# Reviewing Fv mutations against an AMP-binding enzyme C-terminal domain

The antibody Fv covered a largely helical surface on an AMP-binding enzyme C-terminal domain-containing protein from rosids. The patch spanned an N-terminal helix and a second helix rich in glutamate, which led through a short loop to a pair of lysines. All structures and binding changes described here came from computation, and none was measured.

Target sequence, possibly one domain of the full protein: MQVPPAELEHLLHTNPEIDDVAVVPYPDEEAGQIPMAFVVRKPGSNITAAQVMEFVAEQVSPYKKIRRVSFINSIPKSPSGKILRRELVAYALSNGSSKL

Starting Fv: VH: QVQLTESGPGLVAPSQSLSITCTVSGFSLSINAVHWVRQPPGKGLEWLVVIQIGDETEYNSALKSRLSISKDNSKSQVFLKMNSLQTDDTAMYYCARGKSLDYWGQGTTLTVSS VL: DIELTQSPATLSVTPGDSVSLSCRASQSIDDNLHWYQQKSHESPRLLIKYASTLVSGIPSRFSGSGSGTDFTLSINSVETEDFGMYFCQQSDSMPLTFGGGTKLEIK

Structure prediction before any mutation:
Amino acid sequence: MQVPPAELEHLLHTNPEIDDVAVVPYPDEEAGQIPMAFVVRKPGSNITAAQVMEFVAEQVSPYKKIRRVSFINSIPKSPSGKILRRELVAYALSNGSSKL
Amino acid sequence: QVQLTESGPGLVAPSQSLSITCTVSGFSLSINAVHWVRQPPGKGLEWLVVIQIGDETEYNSALKSRLSISKDNSKSQVFLKMNSLQTDDTAMYYCARGKSLDYWGQGTTLTVSS
Amino acid sequence: DIELTQSPATLSVTPGDSVSLSCRASQSIDDNLHWYQQKSHESPRLLIKYASTLVSGIPSRFSGSGSGTDFTLSINSVETEDFGMYFCQQSDSMPLTFGGGTKLEIK
């Protein structure tokens, strides 16, 4: 499965509860990679991971579904404004590896 | 105020083609999927086709050779075309939003008859 | 294609009765099951999405339950406005498919 992250990011940016977002390929033993969203909530928002995933699922084919969500304070970007996707993947792997 | 409205020809002869338009308001076609569903008189509902974000389409495989879907985001319109109409294509045709079909148009009747 | 089997085909009830409508899927669809009401000469109206989420504006006497293959729509204390057809629909995989419907009619 290969879905350009920009399409899913564009959709997620239209959600009034979301301030910023990045979508990355996340390693998965069964699928190889799954789409994962990093979401910055707007102030006062209580949007849940399930609500983020439902929002996307309504509009896309099953293989494009967001299957993992993490909430963060800001999306890391280069000086030119490019999302640092490698850093996000590393962040997700370090936070998930020690919590069973 | 989410609204969908279908418009079509009403009566068409067998072997001809159908063109139906779904005009939407209250939401953007660039980020919302629109589905077509039909219902023959007194019968159940049959899903036909979807046009999704990024212009991705999926077709009911039984009808795929006869169907096409397109849209014009700037006009807020979705277009359904069906070729080679037969009398059993007679039905109410609806457009609806999203995979859970949360909003439906009022429908437009198609009658295929000589 | 995923088949949805609704039962019973017809329910005859008196207003005030509580009823349950069944929808069974031919394979697991997780919670990707939606319920609609359709009255004569009207388009369907979404009642419940994703098995159990009540849609805004729908009366709380409607509820949904189930996951996997067995799903139930419940109406607590049926009102006269509730008579009509009820359909289930799955969105787990394409093509989207509908059940054959349950007719709720006055006894």

Binder residues carry the prefix VH or VL, and unprefixed residues belong to the target. Numbering is sequential along each chain rather than following an antibody scheme. Each step was built on the running best, initially the starting Fv, and compared with it.

## Step 1: VH I53S and VH E56D

For the variant combining VH I53S and VH E56D, the interface was predicted to bind worse. In CDR-H2, VH I53 had rested against E7, L11 and V60, while VH E56 had hydrogen bonded to S61 and Y63 and formed a salt bridge with K64. Serine removed nonpolar bulk and aspartate shortened the acid's reach. The variant could not be placed reliably, and neither mutation could be blamed alone. Both were dropped.

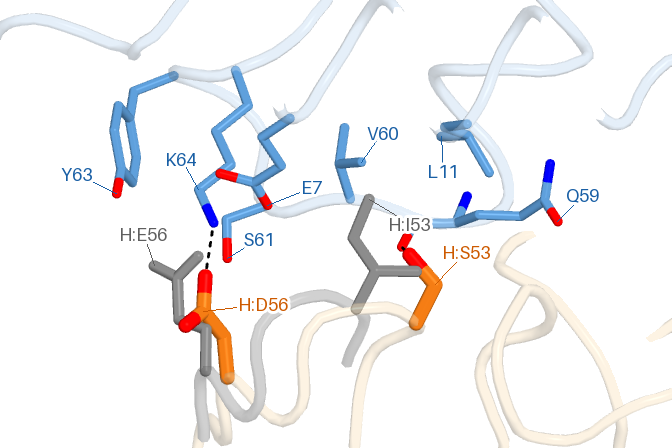
VH I53S and VH E56D near E7, L11, V60, S61, Y63 and K64, with old side chains gray, new ones orange and target residues blue. Only one of the repeated predictions is pictured each time, with dashes for its possible hydrogen bonds; the text follows the consensus of the predictions, so the two can differ.

## Step 2: VH G98P

Computed against the running best, VH G98P was negative for binding. This CDR-H3 glycine had only grazed E58 and Q59, and the proline variant gave no dependable pose. Proline restricts the backbone and lacks an amide hydrogen, so it may have distorted the loop that presented VH K99 and VH S100 to E58. Glycine stayed.

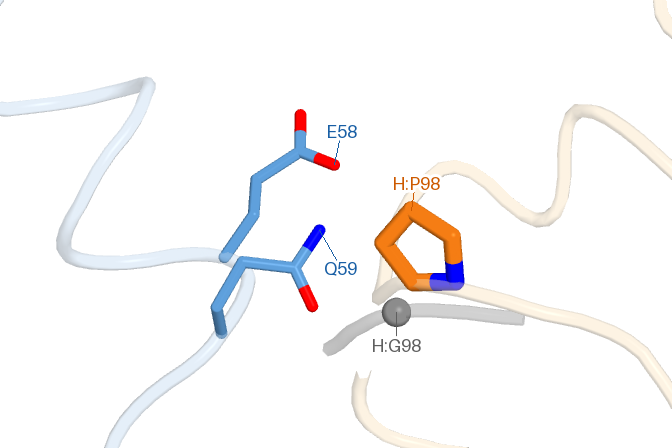
VH G98P beside E58 and Q59.

## Step 3: VH S100K

With VH S100K introduced, binding was expected to weaken sharply. The CDR-H3 serine had hydrogen bonded to E58 through both its backbone and its hydroxyl. Lysine offered a complementary charge, but its placement on the target was uncertain. A long side chain probably could not reproduce the close fit of a small hydroxyl, and serine was kept.

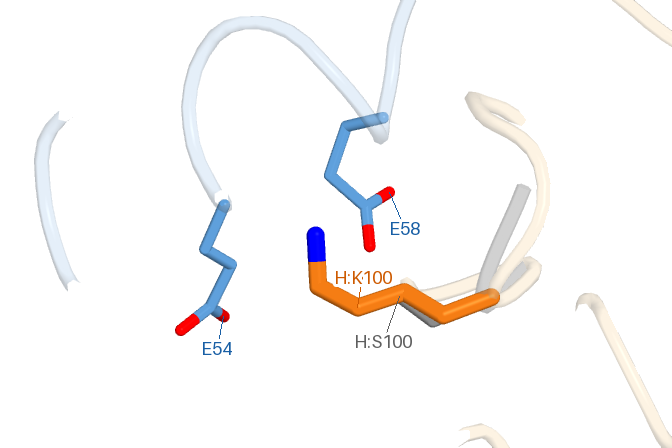
VH S100K laid onto the earlier design's pose, with E54 and E58.

## Step 4: VH S30T

The VH S30T variant was predicted to bind about as well as the running best. Serine and threonine alike only skimmed H10 from CDR-H1. Nearby, VH I31 gained contact with H10 while VH I53 lost contact with L11. The extra methyl seemed to matter little at this rim position, and it was not adopted.

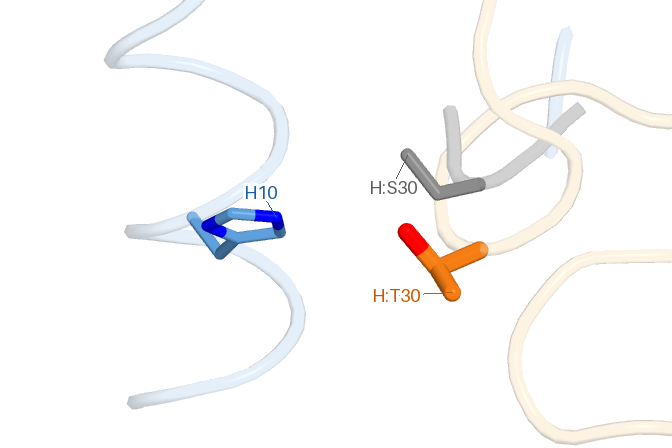
VH S30T next to H10.

## Step 5: VL N32F and VL D92I

In the calculation, VL N32F with VL D92I was strongly negative for binding. VL N32 in CDR-L1 had lain at the fringe of K65, and VL D92 in CDR-L3 at the fringe of P62. Greasy side chains may have suited this partly charged edge poorly, but no trustworthy pose emerged and the two effects could not be separated. Neither mutation went forward.

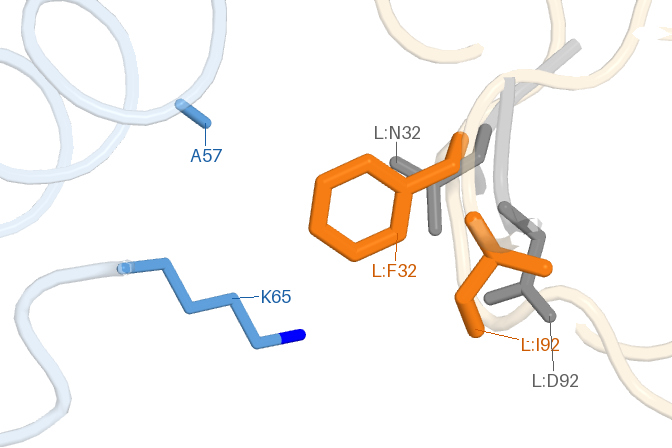
VL N32F and VL D92I with A57 and K65.

## Step 6: VL Y50E

Introducing VL Y50E was expected to weaken binding greatly. The CDR-L2 tyrosine had lain against E54 and E58 and hydrogen bonded to E58. Glutamate removed the ring and brought an acid toward an acidic helix. Either might have mattered in this particular design, but without a credible pose the cause remained open. Tyrosine was retained.

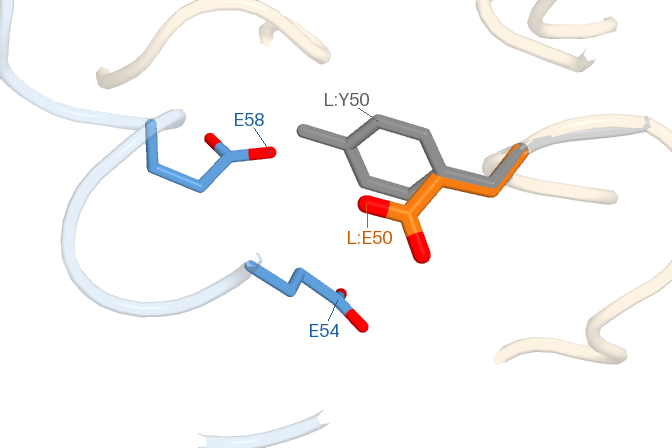
VL Y50E laid onto the earlier design's pose, with E54 and E58.

## Step 7: VL N32D

For the VL N32D variant, the interface was predicted to bind better. Where asparagine had scarcely reached K65, aspartate formed a salt bridge with it. Elsewhere, framework residue VL K49 settled against E54 and VH I31 lost contact with L11. Adding a complementary charge with almost no change in size was the likely benefit. This became the running best.

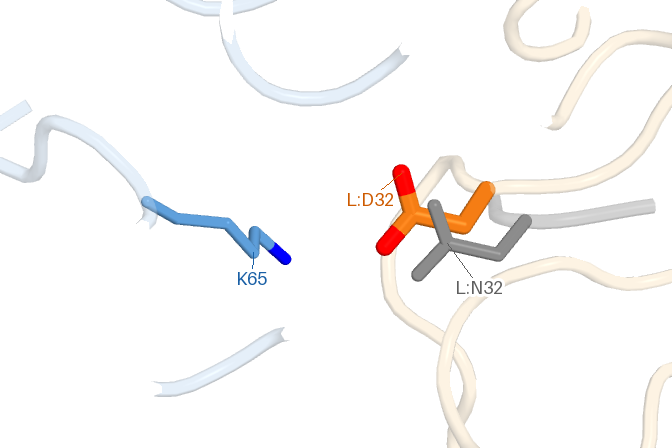
VL N32D beside K65.

## Step 8: VL Y50H

Computed against the new running best, VL Y50H was strongly negative for binding. Histidine kept a ring but was shorter and lacked the hydroxyl that had reached E58. The model found no convincing placement, so the contacts could not explain the size of the drop. A ring alone was evidently not enough, and the mutation was discarded.

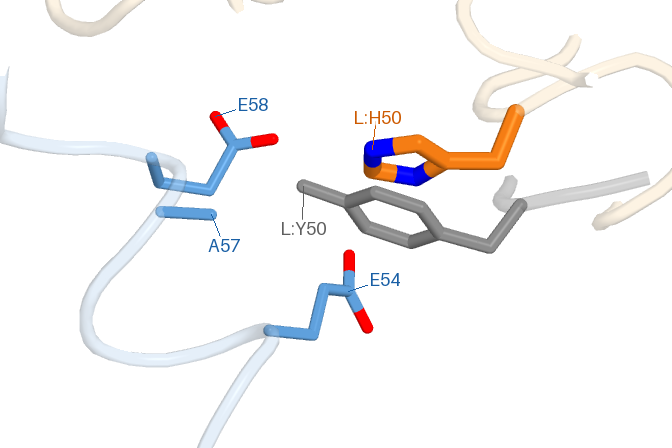
VL Y50H with E54, A57 and E58.

## Step 9: VH I31V and VH G98S

With VH I31V and VH G98S introduced together, binding was expected to improve. In CDR-H1, VH I31 had been resting on T14 alone, whereas the smaller valine nestled against H10, L11 and T14. VH S98 turned glycine's glancing approach into packing against E58 and a hydrogen bond to Q59.

There were apparent costs. Hydrogen bonds disappeared between VH N32 and Q59, VH Q52 and the S61 backbone, and VH K99 and the V60 backbone. Like charges also drew close, VH K99 to K65 and VL D31 to E54. A snugger fit on both helices plausibly outweighed these, although neither mutation could be credited separately. The pair was carried forward.

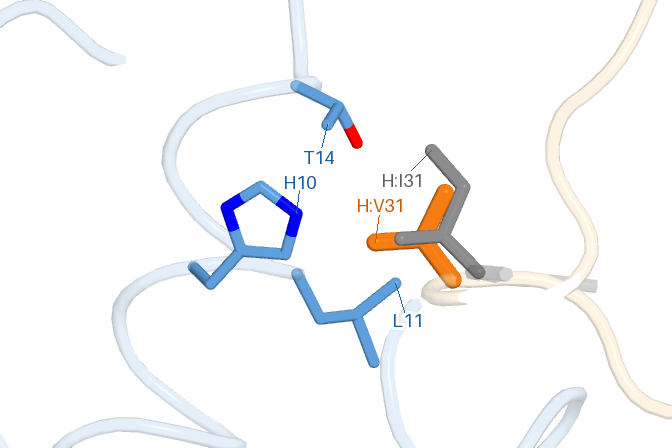
VH I31V against H10, L11 and T14.

## Step 10: VH I53T

The VH I53T variant was predicted to bind far worse. Isoleucine had by now fitted against E7, L11, Q59 and V60, with a backbone-to-backbone hydrogen bond to Q59. Threonine merely brushed E7 and Q59. VH V31 also lost its packing with H10, and VH E56 with Y63, although VL D31 moved clear of E54. As step 1 had hinted, a small polar residue seemed unable to fill the nonpolar space by L11 and V60. Isoleucine stayed.

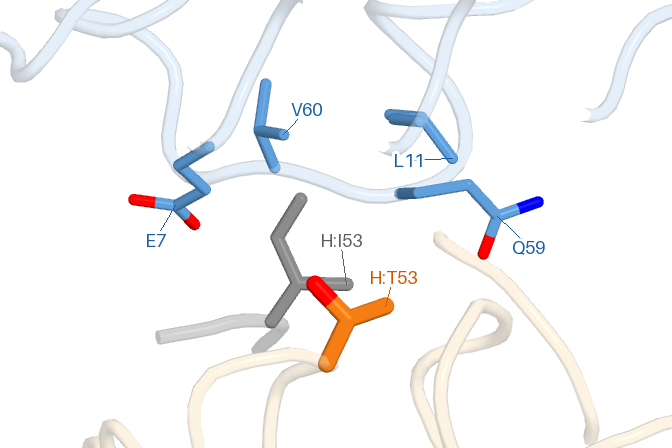
VH I53T with E7, L11, Q59 and V60.

## Step 11: VH E56D and VL Y50D

Computed against the running best, VH E56D with VL Y50D was roughly flat for binding. VH D56 preserved the K64 salt bridge and Y63 hydrogen bond, gave up packing on Y63, and both touched and hydrogen bonded to S61. VL D50 lost tyrosine's contacts with E58 and sat near the like charges of E54 and E58. VL D32 replaced VL D31 close to E54, while new hydrogen bonds joined VH Q52 to the S61 backbone and the VH I53 backbone to K64.

Gains around CDR-H2 may have offset losses in VL, but the contacts did not explain why aspartate was tolerated at VL 50 when glutamate and histidine had not been in earlier designs. The pair was not kept.

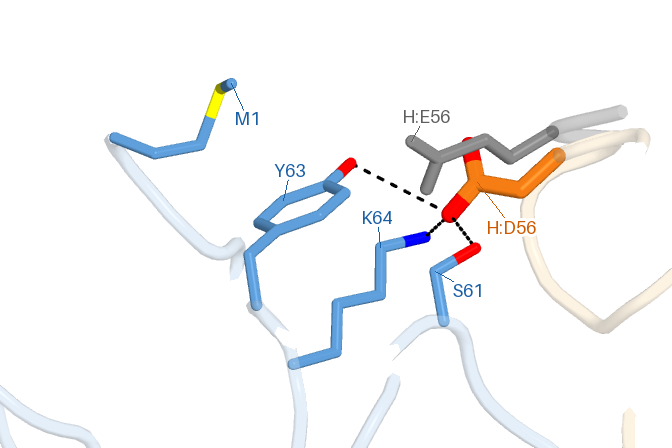
VH E56D with M1, S61, Y63 and K64.

## Step 12: VH Q52Y

Once VH Q52Y was introduced, binding was expected to improve greatly. The CDR-H2 glutamine had been leaning only on V60, and tyrosine covered both V60 and S61. VH E56 also closed onto S61, while VH K99 lost its hydrogen bond to the A57 backbone. A broad, rigid ring probably covered this short target loop more fully than a flexible amide could. The variant became the running best.

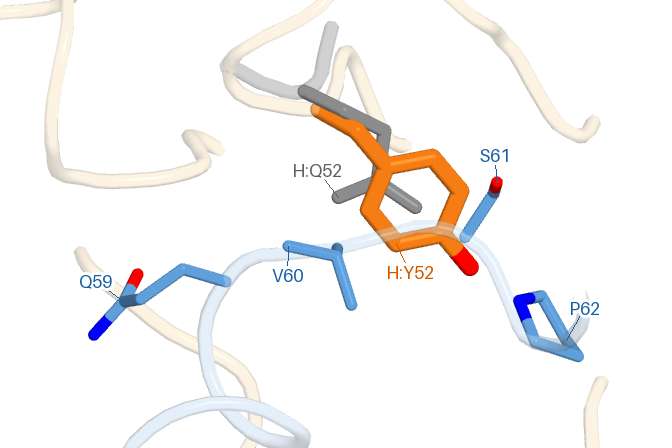
VH Q52Y with Q59, V60, S61 and P62.

## Step 13: VH N32D

For the VH N32D variant, the interface was predicted to bind worse. This CDR-H1 asparagine had sat against Q59. Aspartate kept that contact and added a hydrogen bond, but VH S98 lost its packing against E58. Unlike VL D32 in step 7, the new acid faced a neutral partner, so the cost of partly burying a charge may have exceeded the bond's value. Asparagine was kept.

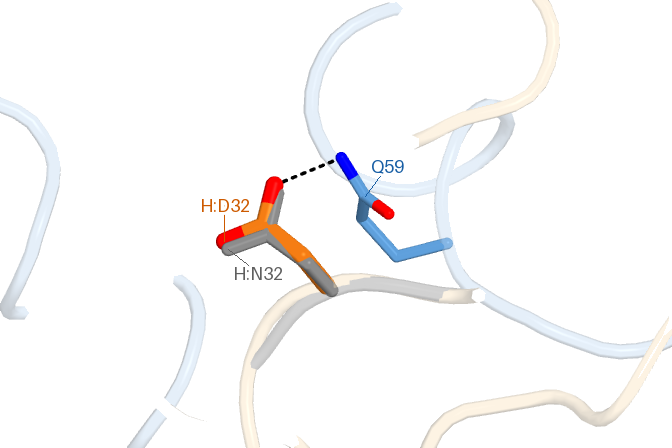
VH N32D beside Q59.

## Step 14: VH S30T

Computed on this later background, VH S30T was again about flat for binding. Threonine now hydrogen bonded to H10, which serine had hardly reached, but the VH K99 backbone lost a hydrogen bond to E58. The changes may have cancelled, or a bond at the rim may have been worth little. The running best stood.

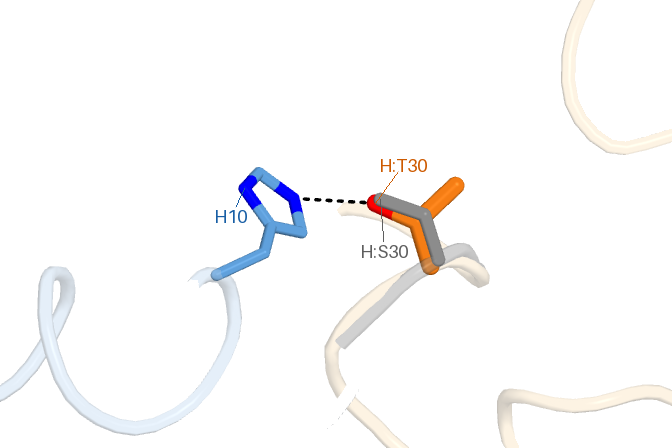
VH S30T with H10.

## Step 15: VH D55G

With VH D55G introduced, binding was expected to stay about the same. Neither residue at this CDR-H2 position made lasting contact with the target, which probably explained the indifference. Packing of VH N32 against Q59 and VH S98 against E58 lapsed without evident penalty. The mutation was left out.

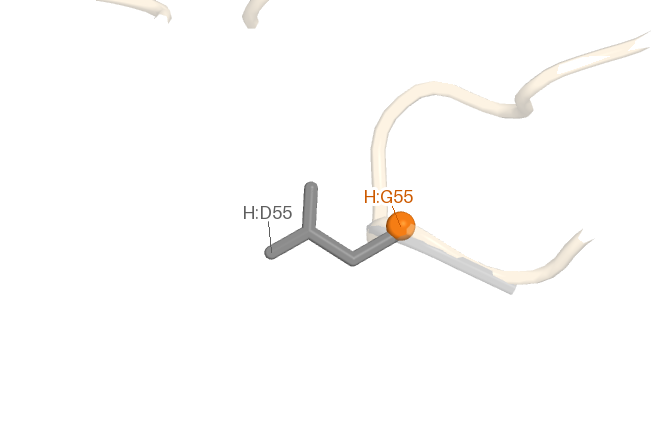
VH D55G, with no target residue close enough to be drawn.

## Step 16: VH A33T

The VH A33T variant was predicted to bind far worse. The CDR-H1 alanine had packed against Q59 and hydrogen bonded to it through the backbone. Threonine kept both interactions and added hydrogen bonds to Q59 and the E58 backbone, while VH N32 lost contact with Q59. These contacts did not account for so large a drop, though a branched side chain may have crowded a tight spot. Alanine stayed.

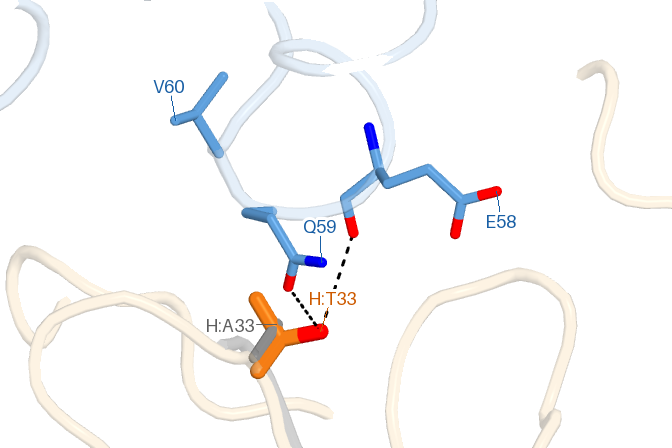
VH A33T with E58, Q59 and V60.

## The final design

The best design overall came from step 12 and carried VH I31V, VH Q52Y, VH G98S and VL N32D. It was predicted to bind far better than the starting Fv, with a confidently modelled interface.

Final Fv: VH: QVQLTESGPGLVAPSQSLSITCTVSGFSLSVNAVHWVRQPPGKGLEWLVVIYIGDETEYNSALKSRLSISKDNSKSQVFLKMNSLQTDDTAMYYCARSKSLDYWGQGTTLTVSS VL: DIELTQSPATLSVTPGDSVSLSCRASQSIDDDLHWYQQKSHESPRLLIKYASTLVSGIPSRFSGSGSGTDFTLSINSVETEDFGMYFCQQSDSMPLTFGGGTKLEIK

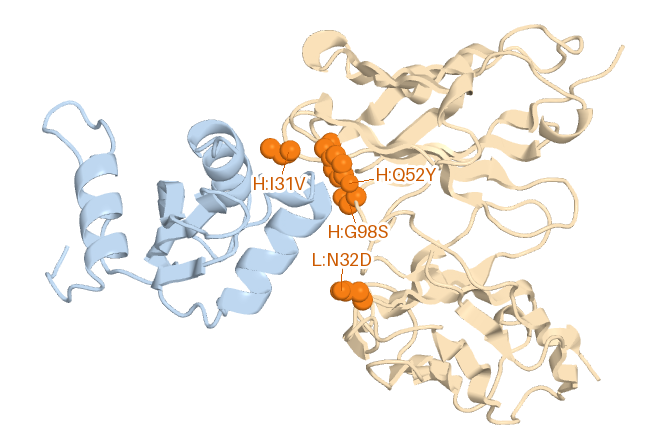
The final complex, with the target pale blue, the binder pale orange and side chains that differ from the start as orange spheres.

## What this target wants from a binder

The predictions favored nonpolar cover over L11, V60 and S61, provided by isoleucine at VH 53 and tyrosine at VH 52. Valine at VH 31 fitted against H10, L11 and T14, though its benefit was seen only together with VH S98.

Around E58 and Q59, they favored compact, neutral side chains: VH N32, VH A33, VH S98 and VH S100, supported by backbone hydrogen bonds from VH A33 and VH K99. Tyrosine was the best-supported choice at VL 50, although aspartate was tolerated alongside VH E56D.

Acids suited the lysines, at VH 56 for K64 and at VL 32 for K65, though the latter salt bridge was not among the final model's contacts. Like charges remained close between VH E56 and E7, VH K99 and K65, and VL D31 and E54. The changes tried at VH 30 and VH 55 made little computed difference.

The predictions argued against small polar residues at VH 53, proline at VH 98, lysine at VH 100, glutamate or histidine at VL 50, and paired hydrophobic replacements at VL 32 and VL 92. They also disfavored adding charge at VH 32 or bulk at VH 33, even when doing so created new hydrogen bonds.